The target is a DUF6483 family protein from Eubacteriales.

Target sequence, possibly a single domain: MGLFYKQKQDKFLDFESLSGDDMIYIVLKKLVAEGKFNEGENFLFEEAKKNITPRVFNIGTWFYETLNEKEDEELLKANFTREEIEDGLKDFKKIFKAMNK

Starting nanobody, numbered sequentially along the chain: EVQLQASGGGLVQPGGSLRLSCAASGIKSINNFMSWYRQAPGKQREVVATINGFGFTFYQDSVEGRFTISRDMAKNTVYLQMNSLKPEDTAVYFCNAVVYKDGLVDYWGQGTQVTVSS

Predicted starting complex, target first:
């Protein structure tokens, strides 16, 4: 957690002014940009189980669509596959099955 | 520039139907999700239904089975078909879009009045 004056003010604003759902999106963007797709998927599932909302569902579908737009080589470098995108999205939707009765 | 244009409200008897429309400009369908909210007199604004770029939907319990959200991807327009309307559905209805940018960015349309009264 930033310890400098500027970082403490930014830390307060970053942590207290963002919704929990919006924070999920920001973290996922960073993990995707860093090529940490498995870490992103794990984080997404952990947060989604805590907060089953339409906004979190839509953030999760954004995550999988963003990965699906990547080239095979980029997925492979991150130890990820097209099959995991399909399987991951299927499993993610199960968390939200009550929303799509 | 993102703009949302909501329409289709009106006065209807209990049991009647209305169809709301919200045309969006300045956003792409895949890069957003769209929702209808409503605000009744003396109450807080609440989500009614949402739909994302993949066609997945969410409904508030009180409207599920009566309301249907749908989207025309080519026109970037979202609809709310409201059937079996009840007096408690009386509210100003607002269209909302959320766009994936550096953060999540909400855009709001003007409200359209729905009144359910005999």

Every structure and binding effect described here is predicted by computation, not measured.

## Mutant 1

What does F56N/F58L do in the binder's CDR2?

Prediction: The modelled interaction gets stronger. F56 lay against target F57 and K93; N56 keeps the F57 contact, adds T61 and hydrogen-bonds to K93. L58 trades the old ring's contacts with target P54 and M99 for F57 and F96. A polar partner for lysine and a leucine among aromatic rings both make chemical sense, but neither can be credited alone. This mutant becomes the current lead.

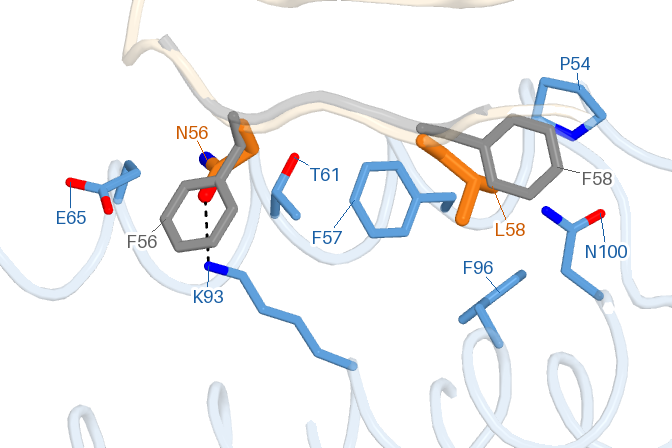
F56N/F58L near target F57, T61, K93 and F96, with the old binder laid onto the new pose, old side chains gray, new ones orange and target residues blue. Dashes in these pictures mark polar contacts in a single prediction; the text goes by what most predictions agree on, which may be fewer bonds.

## Mutant 2

How does F33Y fare in CDR1?

Prediction: It is harmless, with no clear gain. Either ring rests against target R55 and N58, and the added hydroxyl finds no hydrogen-bond partner on the target. F33 stays.

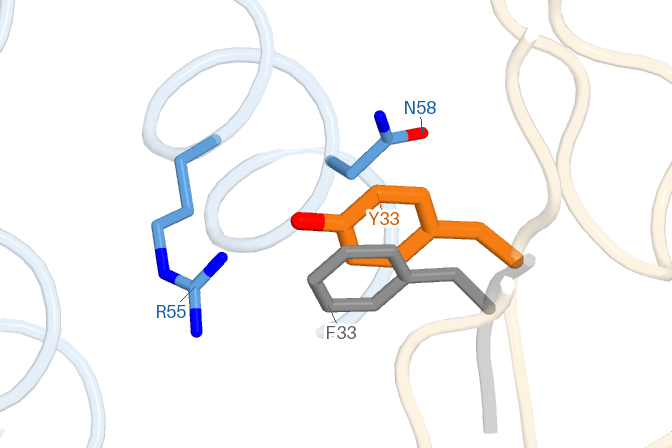
F33Y beside target R55 and N58.

## Mutant 3

What follows from N52H in CDR2?

Prediction: A large loss. N52 hydrogen-bonds to target T61, whereas with histidine the complex cannot be modelled reliably. The ring may be too bulky for this polar site.

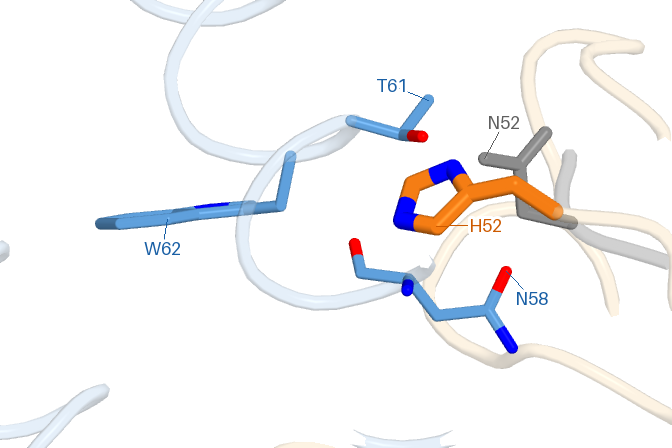
N52H with target N58, T61 and W62.

## Mutant 4

What is the effect of T50I, also in CDR2?

Prediction: The calculation strongly disfavors it. T50 touches target P54 and hydrogen-bonds to N58, and the mutant has no dependable binding arrangement. Isoleucine is also beta-branched but is larger and lacks a hydroxyl, so crowding or the missing bond could be responsible.

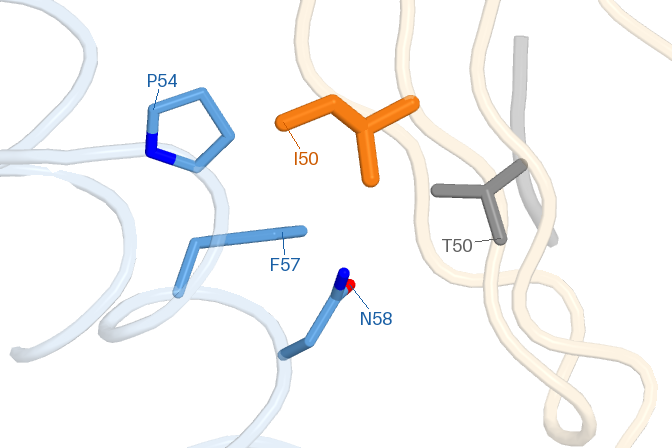
T50I with target P54, F57 and N58.

## Mutant 5

How does CDR3 respond to D106S?

Prediction: The modelled interaction gets much weaker. D106 forms a salt bridge with target R55; the short, neutral serine makes no lasting target contact, and the binder shifts. The charge pair probably helps anchor the loop.

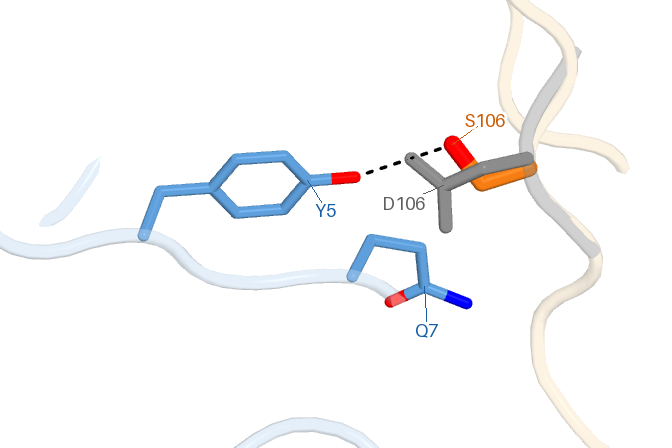
D106S with target Y5 and Q7, the old binder laid onto the new pose.

## Mutant 6

What does N52D do in CDR2?

Prediction: It is helpful. Aspartate keeps the hydrogen bond to target T61. Nearby, binder N56 gains packing against target K93 and binder L58 against P54, while binder T50 loses its P54 contact. A carboxylate of asparagine's size may accept the bond better and let the loop settle. D52 joins the current lead.

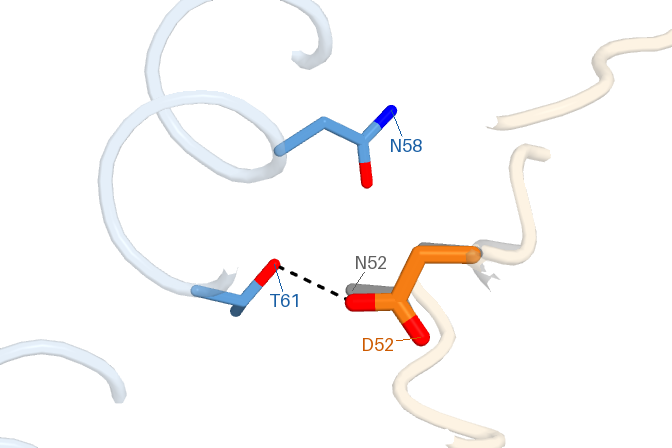
N52D beside target N58 and T61.

## Mutant 7

What happens with F33M in CDR1?

Prediction: It is very harmful. In the current lead F33 lies against target N58, but methionine yields no trustworthy model of the complex. Since tyrosine is tolerated, the site may need a flat, rigid ring more than a merely hydrophobic group.

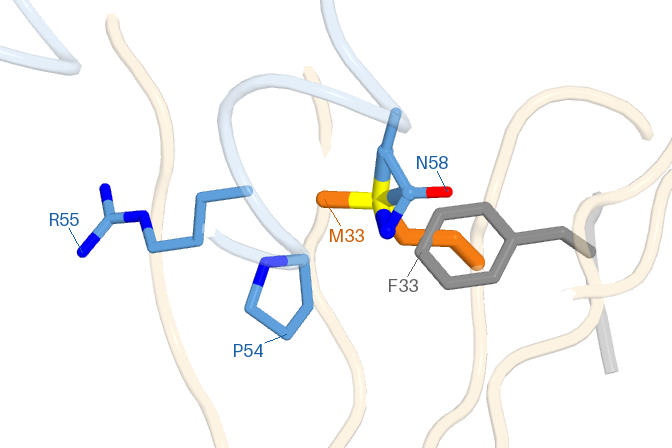
F33M with target P54, R55 and N58.

## Mutant 8

How does N56Q fare in CDR2?

Prediction: A large loss results. N56 nestles against target F57, T61 and K93 and hydrogen-bonds to the lysine; with glutamine, the binder's placement becomes uncertain. The amide is the same, so its extra reach may spoil the fit.

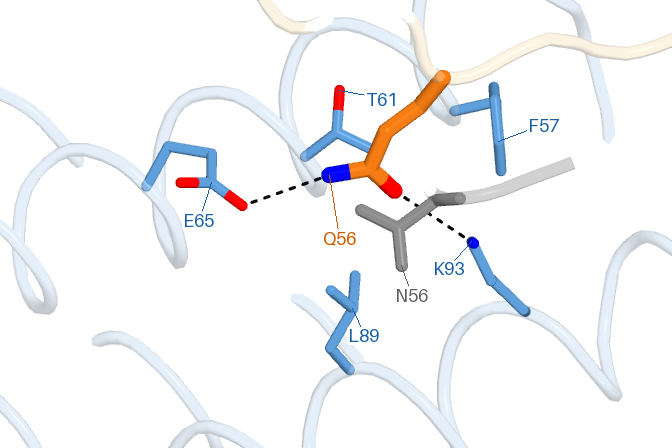
N56Q with target F57, T61, E65 and K93.

## Mutant 9

What comes of Y100F in CDR3?

Prediction: The modelled interaction gets weaker. The ring still meets target Y25 and W62 and adds I59, but the binder shifts and its L58 leaves target P54. In the starting design Y100 hydrogen-bonds to the backbone of target N58, so the hydroxyl may help position the ring. That bond is not a steady contact of the current lead, however, which leaves the explanation tentative.

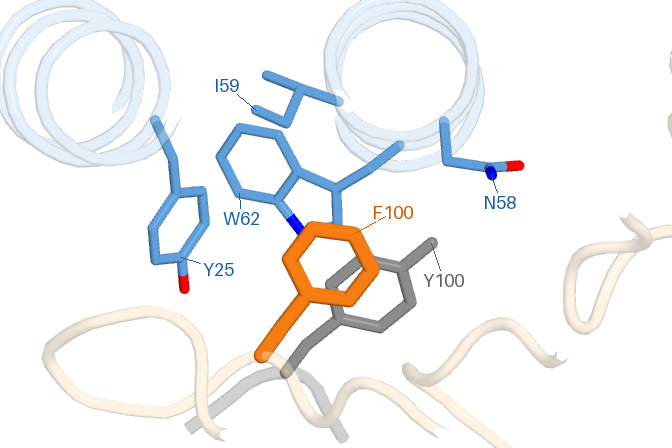
Y100F among target Y25, N58, I59 and W62.

## Mutant 10

What does F33L/Y59L do across CDR1 and CDR2?

Prediction: The pair is heavily disfavored by the calculation. F33 touched target N58 and the backbone of Y59 hydrogen-bonded to target N100; the mutant gives no reliable complex. Losing the ring at 33 would echo F33M, but the two replacements cannot be separated.

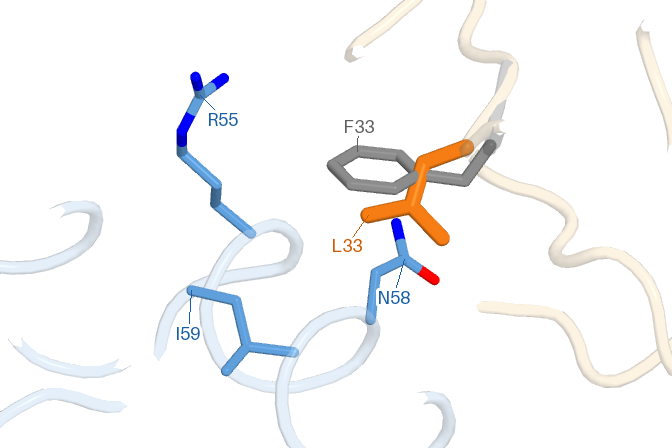
F33L with target R55, N58 and I59, the mutant laid onto the earlier design's pose.

## Mutant 11

What is the effect of N56R in CDR2?

Prediction: It is very harmful. The asparagine's contacts with target F57, T61 and K93 give way to an uncertain binding arrangement. Arginine is much longer and would bring positive charge near K93, and either feature could be to blame.

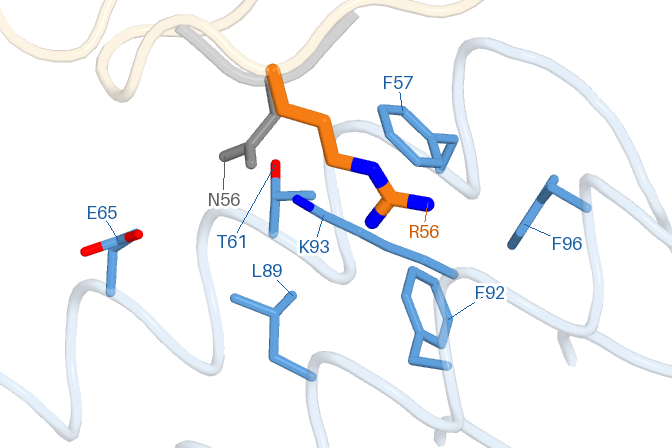
N56R with target F57, T61, E65 and K93, the mutant laid onto the earlier design's pose.

## Mutant 12

How does K101A fare in CDR3?

Prediction: A gain. This position hydrogen-bonds to target Y25 and K29 through its backbone, and alanine keeps both bonds. The unchanged contacts do not explain the result, though removing a positive charge near K29 may help. A101 is carried into the current lead.

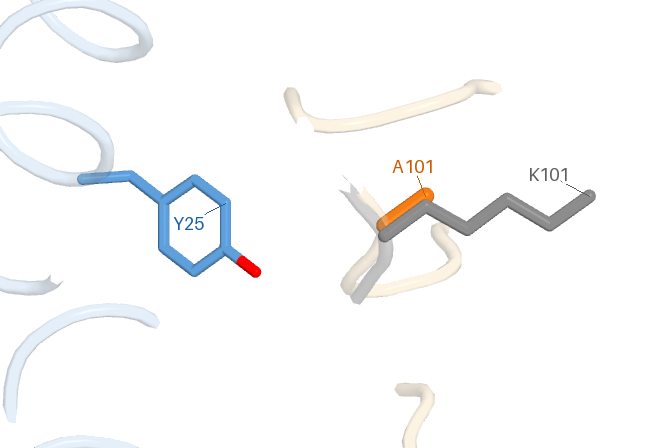
K101A beside target Y25.

## Mutant 13

What follows from A101S/L104I in CDR3?

Prediction: The modelled interaction weakens sharply. S101 retains the backbone bonds to target Y25 and K29. L104 touched target D22, Y25, R55 and I59, but I104 reaches only the first two. The binder shifts, and its Y100 gains target I59 while losing a hydrogen bond to the N58 backbone. Poorer packing at 104 is a plausible cause, although this pair cannot establish it.

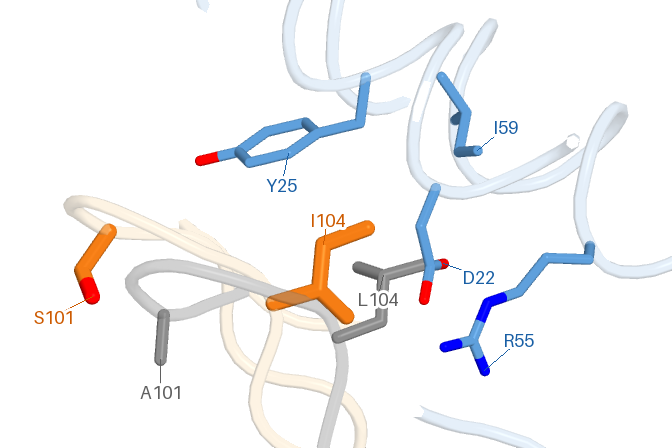
A101S/L104I with target D22, Y25, R55 and I59.

## Mutant 14

What does Y59T do in CDR2?

Prediction: It makes little difference. Y59 only grazes target N100, and threonine only grazes M99, so this side chain seems peripheral. The current lead keeps Y59.

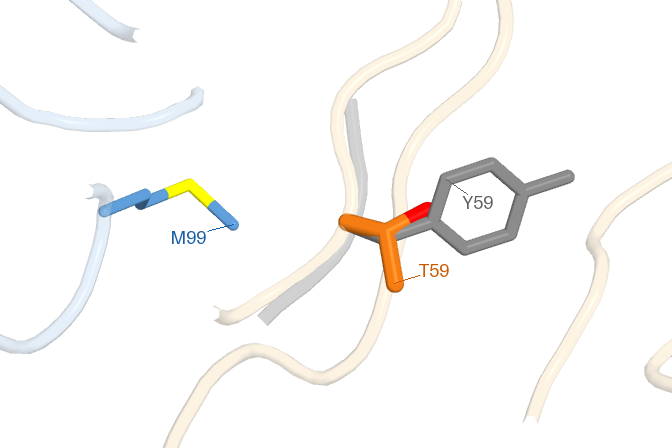
Y59T near target M99.

## Mutant 15

What happens with N56L in CDR2?

Prediction: A large loss. Leucine is close to asparagine in size but cannot hydrogen-bond to target K93, and of the three old contacts it keeps only T61. The binder moves, bringing its Q110 against target Y5. A compact side chain alone is apparently not enough.

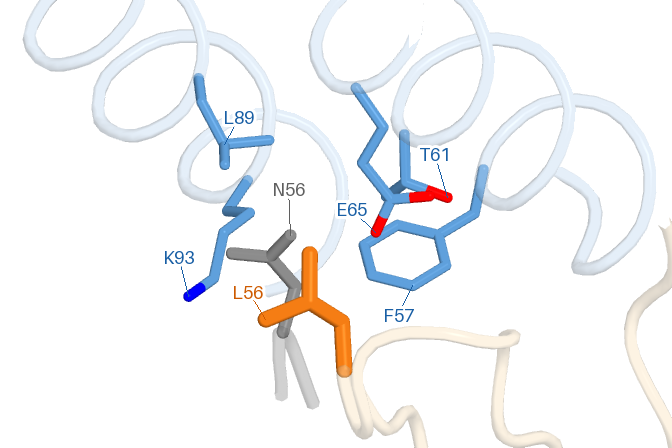
N56L with target F57, T61, E65 and K93.

## Mutant 16

How does CDR3 respond to G103R?

Prediction: The replacement is harmless but not helpful. Glycine brushes target Y25, and arginine brushes D14, L18, Y25 and I26 without engaging any firmly. There seems to be spare room here, and G103 stays.

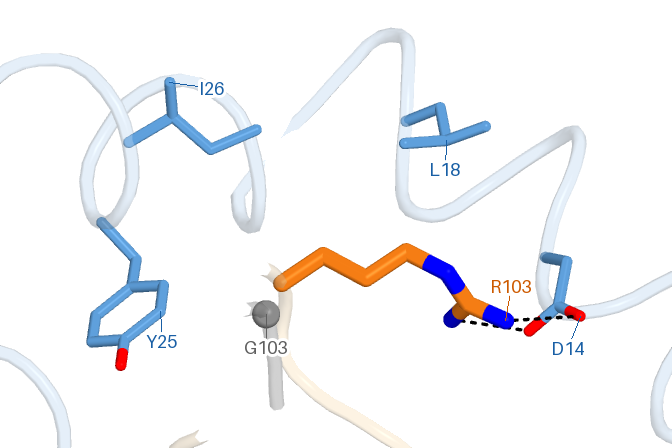
G103R near target D14, L18, Y25 and I26.

## Mutant 17

What comes of N56S/Y59W in CDR2?

Prediction: The calculation strongly disfavors the pair. S56 still touches target F57 and T61 and hydrogen-bonds to K93, but no longer packs against that lysine. W59 rests on target N100, which tyrosine hardly reached. The binder shifts, and its V98 meets target R55. Either replacement could be responsible, and keeping the K93 bond does not guarantee a good fit.

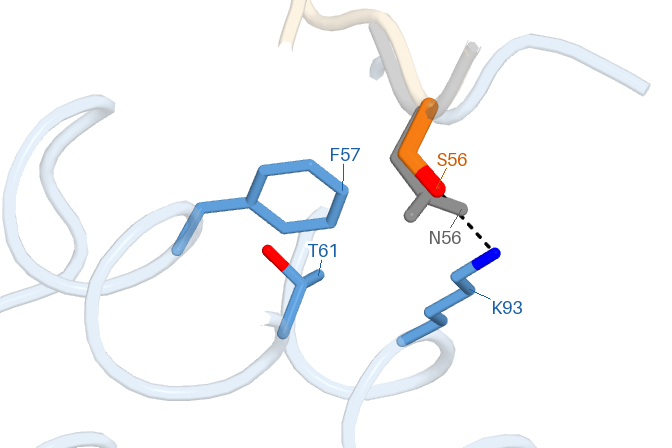
N56S with target F57, T61 and K93, the old binder laid onto the new pose.

## Mutant 18

What does L104I do by itself in CDR3?

Prediction: It is very harmful. Isoleucine touches the same target residues as leucine, D22, Y25, R55 and I59, yet the binder shifts. Its L58 gains target M99 and its Y100 gains I59, while its D61 loses N100. Branching nearer the backbone probably changes how the loop sits. This replacement could account for the loss with A101S/L104I, leaving the effect of A101S unknown.

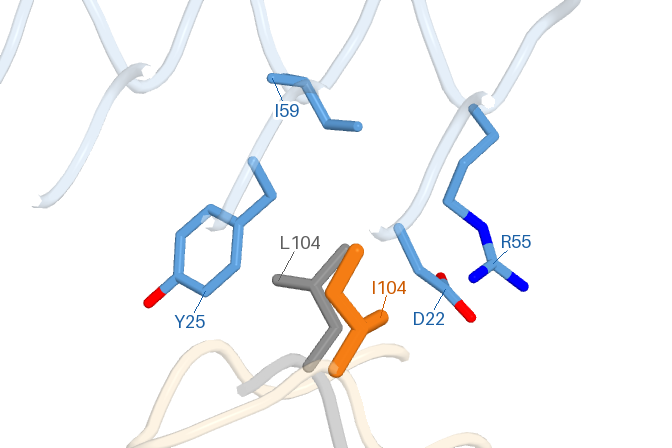
L104I among target D22, Y25, R55 and I59.

## What the predictions favor

The best design overall carries N52D/F56N/F58L/K101A. It is predicted to bind far better than the start, with a confidently modelled interface.

Final sequence: EVQLQASGGGLVQPGGSLRLSCAASGIKSINNFMSWYRQAPGKQREVVATIDGFGNTLYQDSVEGRFTISRDMAKNTVYLQMNSLKPEDTAVYFCNAVVYADGLVDYWGQGTQVTVSS

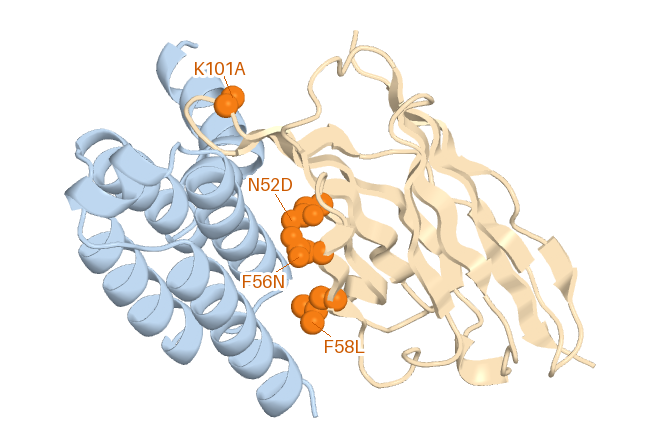
The whole final complex, with the target pale blue, the binder pale orange and side chains that differ from the start as orange spheres.

On this largely helical site, the predictions favor small polar residues in CDR2: threonine at binder position 50 for target N58, aspartate at 52 for T61, and asparagine at 56 for K93. Beside them, binder L58, tested only together with N56, covers target P54, F57 and F96. In CDR1, position 33 does best with an aromatic ring against target N58.

In CDR3, they favor tyrosine at 100 against target Y25 and W62, leucine at 104 among D22, Y25, R55 and I59, and aspartate at 106 opposite R55. Position 101 binds through its backbone and does better as alanine than as lysine. Positions 59 and 103 tolerate the single replacements tried, without benefit.

The calculations argue against a bulky ring at 52, isoleucine at 50 or 104, longer or nonpolar substitutes for N56, and removing the ring at 33, the hydroxyl at 100 or the charge at 106. Even a conservative replacement can be costly when it changes a side chain's length or branching.